Shaping an antibody against an HTH-like domain

Let us begin with a proline, a rigid ring in a loop with acidic residues on either side. It belongs to our target, an HTH-like domain-containing protein from Enterobacterales, and our binder is an antibody Fv. Every structure and binding outcome here is computed, not measured.

The target: MKYVFIEKHQAEFSIKAMCRVLQVARSGWYAWRQRRHQINRRQQFRLVCDDAVRQTFAKAKQRYGAPRLADELPEYNIKTIAASLRRQGLRAKASRRFSPLSYREHV

The starting antibody: VH: DVQLQESGPSLVKPSQTLSLTCSVTGDSITSTNWSWIRKFPGNRLEYMGFVRRTGSVTYNPSLKSRISITRDTSKNQYYLDLNSVTTEDTATYYCANKQLSYWGQGTLVTVSA VL: DIVLTQSPATLSVTPGNSVSLSCRASQSVLSDLHWYQQKSHESPRLLIKYAKYLESGIPSRFSGSGSGTDFTLSINSVETEDFGMYFCQQRWSDHSTFGGGTKLEIK

Structure prediction before any mutation:
């Protein structure tokens, strides 16, 4: 990919020279870089969110669904947390009042 | 932009109550969780507690007998009350959100006779 | 309380060199560990959240690593604007705690 080459080598060669050699417009390079920067920001947001949700879910001993997790993670809305739980395969456990003795005795 | 500003007395006598206000602009205090932190002489930071957007609080156990964090949603302010202060409570006091991504400027409170 | 032990207490460095600051927790905090910078006469500034994610607006010469009990803040090619205090913070327990700090100073 021509733009990926430019990104990889932009500390070594001028953008103008690489665009000329690779026969791409400089404006096309800057537009591609802006879209790539936006994609990287969205990916970072998801990674941070998934870590926060996973750790908070573990802290809650796997009992909290998305609404309760949102009270601990107000930076994310309930839909965002629910999507994170689905991506990670995390499902809230049933209430302990139905099986509290078996959990305590088996550990 | 979210901005936080601490206000209150800069000097408090021992055995009195230290009372501070955090004024929040650019966001509602019911949208997130808000905290108080202090920095002692010698660069030690202490997390004092926070109030959730639901109104419930969690306090530092070492302060729980003396501390109260409250809020007034109509003024978009939240408050710190620290009872029975001693000279060891001399510190710079900060308000911040729970994630500590927004901080006030800090206010130095000196506890002295 | 979860105790965070930062080392060294003071670190002298010539600008342009790289440094690493240590934070060790008395028990596992998973990745719920965060790094702050405080320069003289300023409020603390969030640098790294969840052990490794840069806060928006923080230069890429800052990076974080670790999980569990051992964490590192790295500064690649220290600049004169970087000197000041550095603190780690855990939010794993309901009572959040800070480390004692590392002072980064110019040699």
């Amino acid at each position: 990919m021509k733009y990926v080459f430019i990104e990889k080598h932009q500390a070594e060669f001028s953008i103008k020279a690489m665009c000329r050699v690779l026969q791409v417009a400089r404006s096309g390079w800057y537009a591609w870089r802006q879209r790539r920067h936006q994609i990287n920001r969205r990916q970072q947001f998801r990674l941070v969110c998934d870590d926060a949700v996973r750790q908070t879910f573990a802290k809650a001993k796997q009992r909290y669904g998305a609404p309760r997790l949102a009270d601990e993670l107000p930076e994310y809305n309930i839909k965002t947390i629910a999507a994170s739980l689905r991506r990670q395969g995390l499902r809230a456990k049933a209430s302990r009042r139905f099986s509290p003795l078996s959990y305590r005795e088996h550990v | 932009d979210v901005q936080l500003q601490e206000s209150g007395p800069s000097l408090v006598k021992p055995s009195q109550t230290l009372s501070l206000t955090c004024s929040v602009t650019g966001d509602s205090i019911t949208s997130t969780n808000w905290s108080w932190i202090r920095k002692f002489p010698g660069n030690r930071l202490e997390y004092m507690g926070f109030v959730r957007r639901t109104g419930s609080v969690t306090y530092n156990p070492s302060l729980k007998s003396r501390i109260s964090i409250t809020r007034d949603t109509s003024k978009n302010q939240y408050y710190l009350d620290l009872n029975s202060v001693t000279t060891e409570d001399t510190a710079t006091y900060y308000c911040a959100n729970k994630q500590l991504s927004y901080w006030g400027q800090g206010t130095l409170v000196t506890v002295s006779a | 309380d979860i105790v965070l032990t930062q080392s060294p207490a003071t670190l002298s460095v010539t600008p342009g060199n790289s440094v690493s600051l240590s934070c060790r927790a008395s028990q596992s905090v998973l990745s719920d560990l965060h790094w702050y910078q405080q320069k003289s006469h300023e409020s603390p500034r969030l640098l790294i959240k969840y052990a490794k994610y840069l806060e928006s607006g923080i230069p890429s010469r800052f990076s974080g690593s670790g999980s569990g009990t051992d964490f590192t803040l790295s500064i690649n090619s220290v600049e004169t604007e970087d000197f000041g205090m550095y603190f780690c913070q855990q939010r794993w327990s309901d009572h959040s705690t800070f480390g004692g700090g590392t002072k980064l100073e110019i040699k």

H: and L: mark the antibody's heavy and light chains, and target residues have no prefix. Numbering runs sequentially along each chain. Initially, the heavy chain covers that proline, Pro74, along with Glu72 and Glu75, while the light chain follows a helix from Leu47 to Lys59. Each step modifies the best design so far, the current lead.

Step one puts asparagine in place of H:Thr32 and glutamine in place of H:Lys98. Compared with the start, the prediction is better binding. H:Asn32 rests against Pro74 as threonine did, while H:Gln98 gives up a salt bridge to Glu72 and only grazes the target. Meanwhile, H:Arg52 settles against Glu72 and H:Thr54 against Asp71, perhaps repaying that loss. We cannot credit either substitution alone, and both go forward.

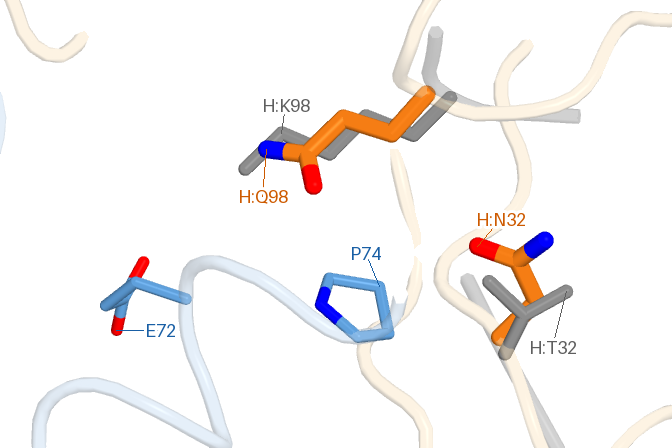
H:Asn32 and H:Gln98 near Glu72 and Pro74, with old side chains gray, new ones orange and target residues blue. The close-ups each come from a single predicted structure, whose polar contacts are dashed; only those that persist from model to model count as bonds in the text.

As for step two, with proline in place of H:Arg52 and arginine in place of L:Tyr53, predicted binding ends up far worse. The original arginine forms a salt bridge with Glu72, and the tyrosine lies across Leu47, Val48 and Asp51, hydrogen bonding to the last. The variant cannot be placed reliably, so we have no new contacts to examine. We drop both.

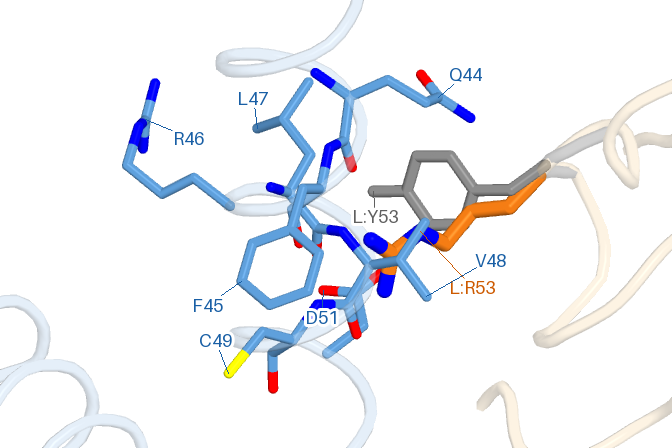
Arginine in place of L:Tyr53, overlaid on the earlier pose beside Leu47, Val48 and Asp51.

Step three tries phenylalanine in place of H:Arg52, and the modelled interface is far worse than the current lead's. No dependable pose emerges. An aromatic ring offers bulk but no positive charge, so losing the pairing with Glu72 is a plausible cause. Arginine stays.

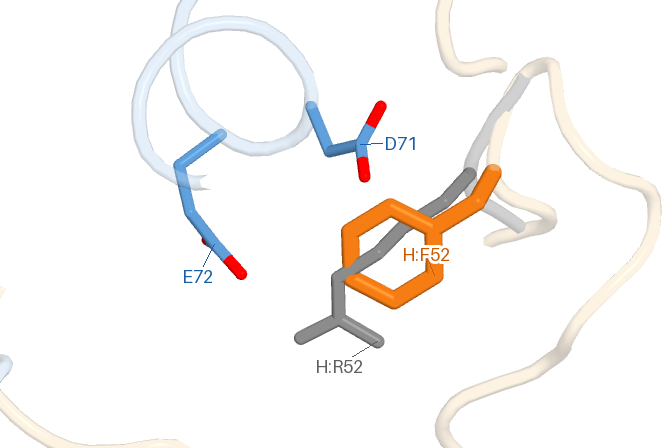
Phenylalanine in place of H:Arg52, near Asp71 and Glu72.

In step four, tryptophan in place of L:Tyr50 is predicted to tie with the current lead. The larger ring still meets Ala52 and Gln55 but leaves Val48, and the heavy-chain packing gained in step one disappears. The contacts do not explain why these losses cost so little. We keep tyrosine.

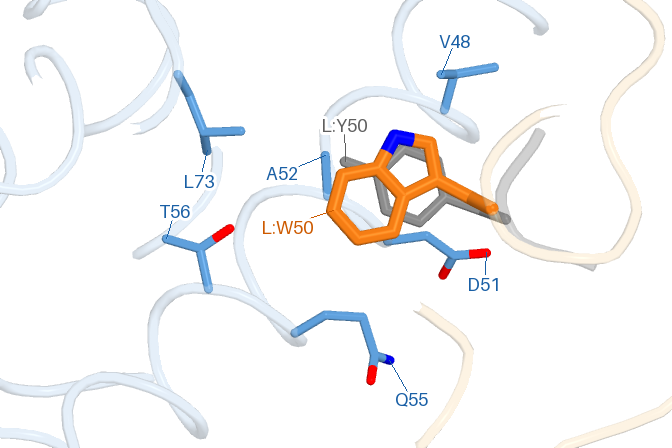
Tryptophan in place of L:Tyr50, with Val48, Ala52 and Gln55.

Step five, arginine in place of L:Tyr53 on its own, is expected to leave complex formation about unchanged. Arginine covers the same three residues, turning the hydrogen bond with Asp51 into a salt bridge. We do not adopt it, but this tolerance points to proline as the trouble in step two.

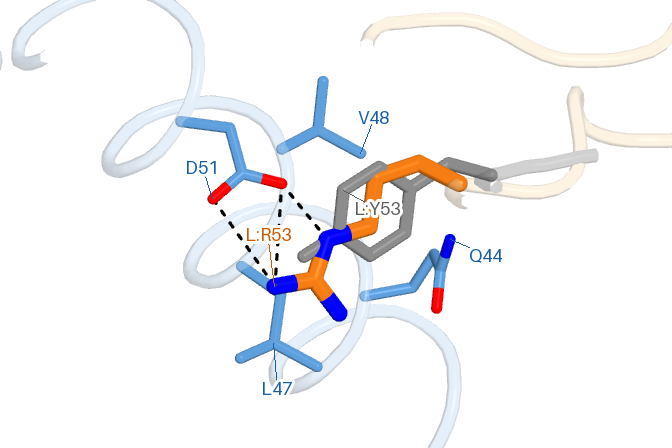
Arginine in place of L:Tyr53, with Leu47, Val48 and Asp51.

Carrying valine in place of H:Asn32 and glutamine in place of L:Asp32, the antibody of step six is severely impaired in predicted binding. In the current lead, the asparagine lies against Pro74 and the aspartate just brushes Gln55. With two changes and no trustworthy structure, the cause stays open. Neither is kept.

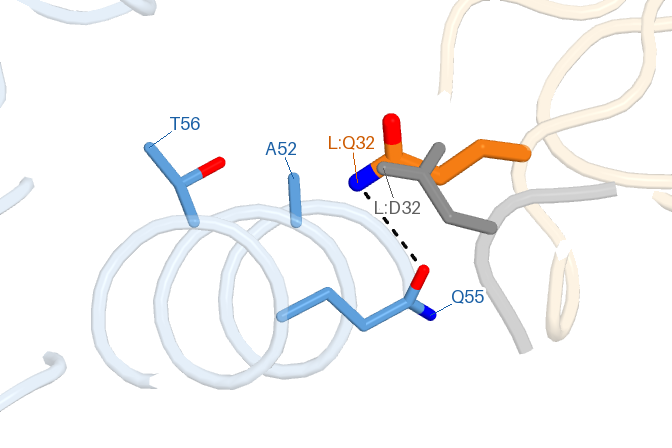
Glutamine in place of L:Asp32, near Ala52, Gln55 and Thr56.

Step seven compares asparagine in place of L:Asp32 with the current lead, and the computed verdict is better. The glancing contact with Gln55 becomes a backbone hydrogen bond, as in the starting design. Removing the charge while preserving the size may help this loop sit against the helix. This becomes the current lead.

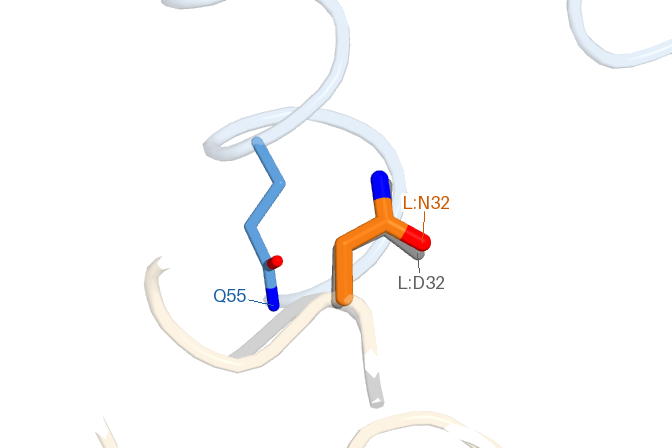
Asparagine in place of L:Asp32, beside Gln55.

As for step eight, with isoleucine in place of H:Ser31 and lysine in place of H:Arg52, the antibody is predicted to bind about as well as before. Isoleucine, like serine, only skims Pro74. Lysine loses arginine's packing but preserves the salt bridge to Glu72, suggesting that charge is what matters here. The current lead stands.

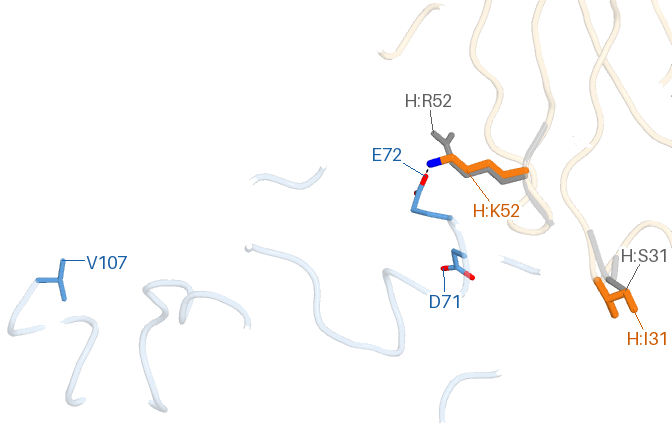
The substitutions H:Ile31 and H:Lys52, with Asp71 and Glu72.

Step nine puts methionine in place of H:Arg52 and leucine in place of L:Tyr53, and the interface is expected to be far worse. The pose is unresolved, but methionine cannot form the salt bridge to Glu72, nor leucine's side chain the hydrogen bond to Asp51. Either loss could contribute, and we discard the pair.

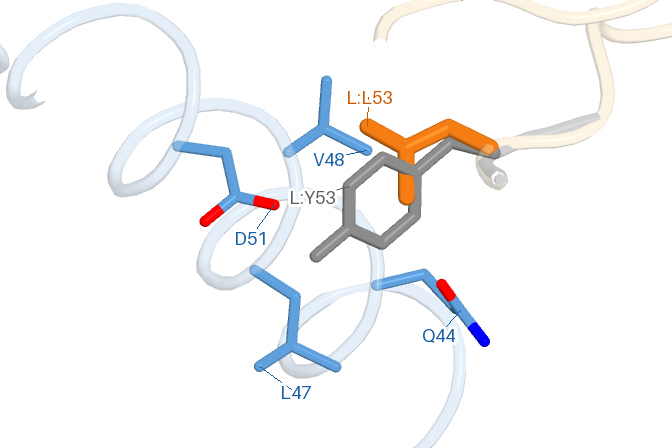
Leucine in place of L:Tyr53, overlaid on the earlier pose near Leu47, Val48 and Asp51.

In step ten, aspartate in place of H:Thr54 and glutamate in place of L:Asp94 lose to the current lead on predicted binding. Threonine's contact with Asp71 vanishes, possibly because the new aspartate repels it. L:Glu94 remains at the fringe of Lys59, like its predecessor. Neither goes forward.

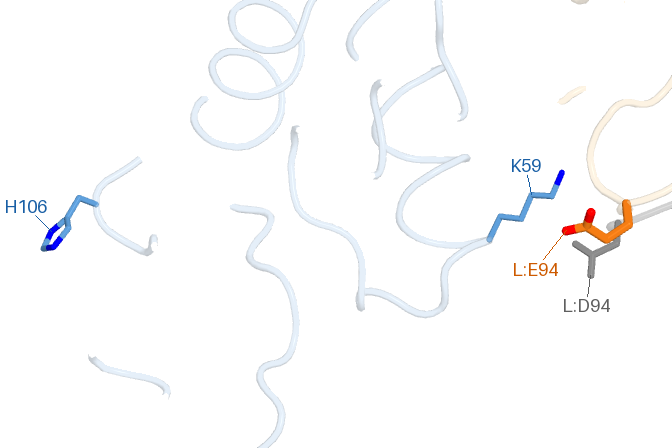
Glutamate in place of L:Asp94, with Lys59 and His106.

Step eleven combines glutamine in place of H:Asn32, alanine in place of L:Lys49 and lysine in place of L:Tyr53. Together they are predicted to strongly disfavor complex formation. The old residues touch Pro74, Val48 and the patch around Asp51, respectively, so both chains may be disturbed. No reliable pose lets us check, and we leave all three behind.

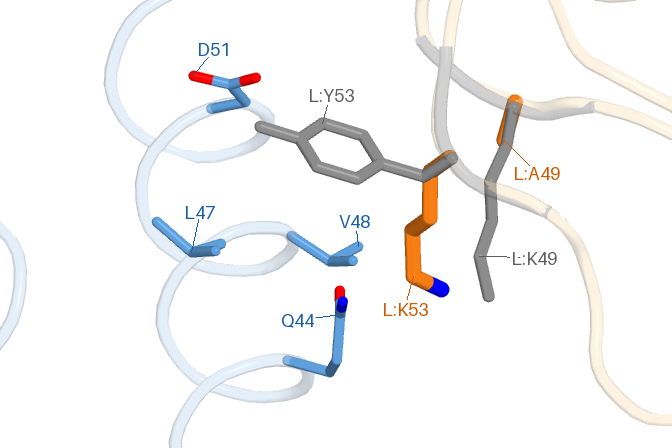
The substitutions L:Ala49 and L:Lys53, overlaid on the earlier pose by Val48 and Asp51.

Carrying isoleucine in place of L:Leu30 and threonine in place of L:Asp94, the antibody of step twelve is essentially unchanged in modelled binding. Packing against Gln55 weakens, and the faint touch on Lys59 goes. Neither contact seems decisive here, and the current lead remains.

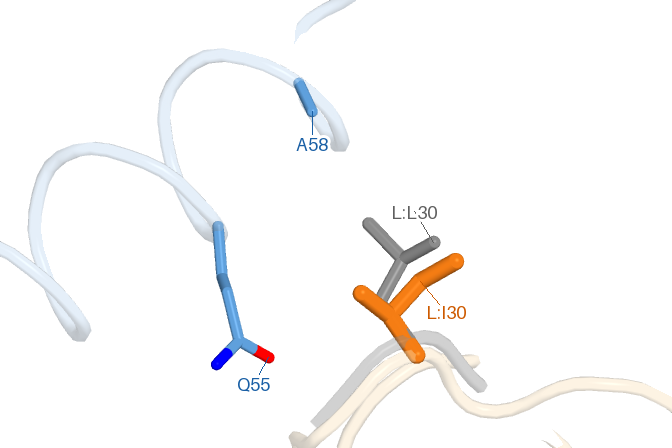
Isoleucine in place of L:Leu30, near Gln55 and Ala58.

Step thirteen puts asparagine in place of L:Tyr53 and tyrosine in place of L:Arg91. Relative to the current lead, the prediction is better binding. The smaller L:Asn53 releases Leu47 but retains Val48 and the hydrogen bond to Asp51, and L:Tyr91 preserves the backbone hydrogen bond to Lys59. Nearby, L:Lys52 gains a salt bridge to Asp51, L:Tyr50 leans on that aspartate, and L:Ser31 packs against Gln55. Asparagine may make room for its neighbors, or removing arginine may ease repulsion near Lys59. Both are kept.

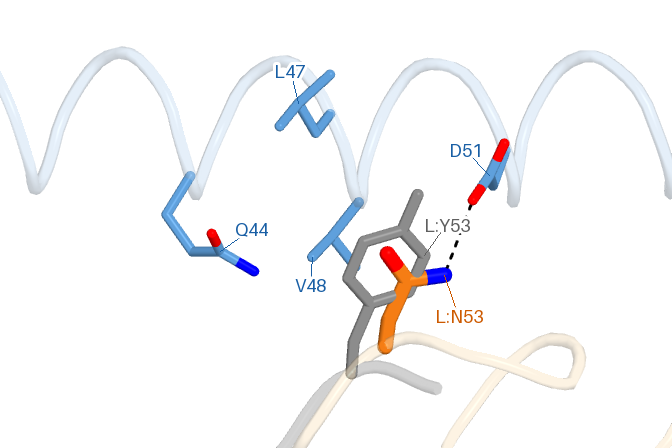
Asparagine in place of L:Tyr53, with Leu47, Val48 and Asp51.

As for step fourteen, aspartate in place of L:Ser93, expected binding ends up about the same. Either residue hardly reaches Lys59. Neighboring L:Asp94 regains its initial salt bridge to that lysine, without evident benefit, so serine stays.

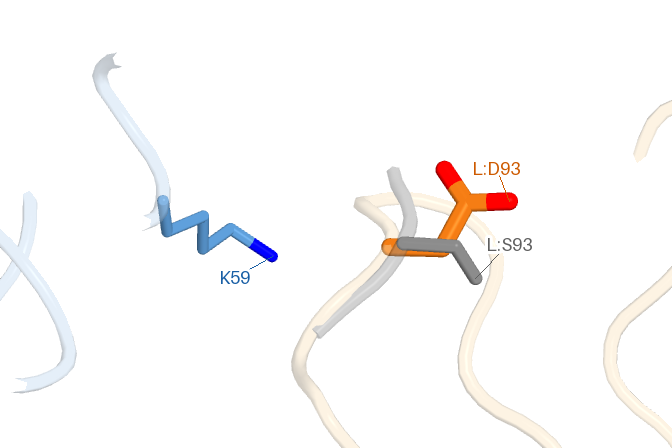
Aspartate in place of L:Ser93, beside Lys59.

Step fifteen brings valine in place of H:Ile29, aspartate in place of L:Ser93 and glycine in place of L:Ser96. The modelled interface is better than the current lead's. L:Asp93 now makes a backbone hydrogen bond to Lys59, L:Tyr91 packs against that lysine, and L:Asp94 forms its salt bridge. Positions H:29 and L:96 have no persistent target contact before or after. Since the aspartate alone only tied, one or both probably help indirectly, perhaps by reshaping a loop. All three are adopted.

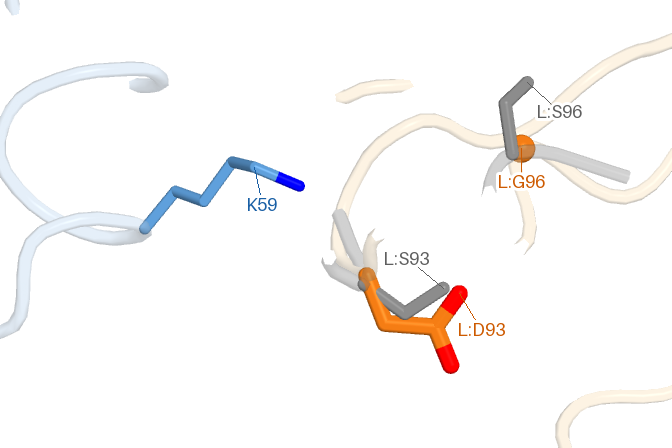
The substitutions L:Asp93 and L:Gly96, with Lys59.

That gives our best design, predicted to bind far better than the start, with moderate confidence in its modelled interface: VH: DVQLQESGPSLVKPSQTLSLTCSVTGDSVTSNNWSWIRKFPGNRLEYMGFVRRTGSVTYNPSLKSRISITRDTSKNQYYLDLNSVTTEDTATYYCANQQLSYWGQGTLVTVSA VL: DIVLTQSPATLSVTPGNSVSLSCRASQSVLSNLHWYQQKSHESPRLLIKYAKNLESGIPSRFSGSGSGTDFTLSINSVETEDFGMYFCQQYWDDHGTFGGGTKLEIK

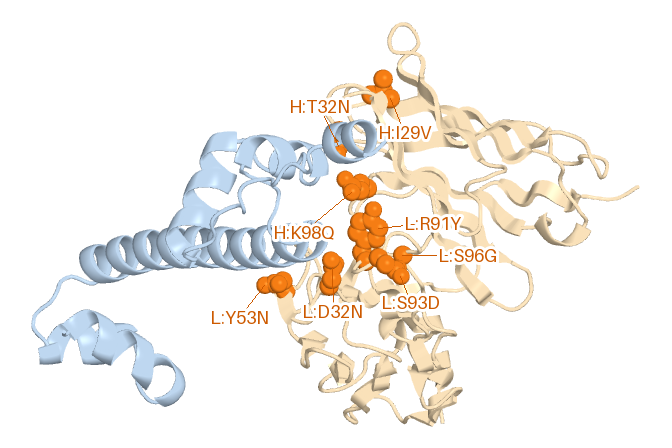
The whole final complex, with the target pale blue, the antibody pale orange and side chains that differ from the start as orange spheres.

So what does this target want? At its acidic patch, the predictions favor a positive side chain at H:52, arginine or lysine, facing Glu72. H:Asn33 and H:Arg53 hold Pro74 and hydrogen bond to the target's backbone, while H:Gln99 meets Glu75, although these three were never varied.

Along the helix, they favor neutral asparagine at L:32 beside Gln55 and accept either tyrosine or tryptophan at L:50. Asp51 suits a hydrogen bond donor at L:53, with L:Lys52 alongside. Around Lys59, the favored arrangement combines aromatic rings at L:91 and L:92, backbone hydrogen bonds, and aspartates at L:93 and L:94.

Above all, the predictions argue against removing the charge at H:52. More tentatively, since these changes came with others, they discourage an acid at H:54 beside Asp71 and a purely hydrophobic side chain at L:53.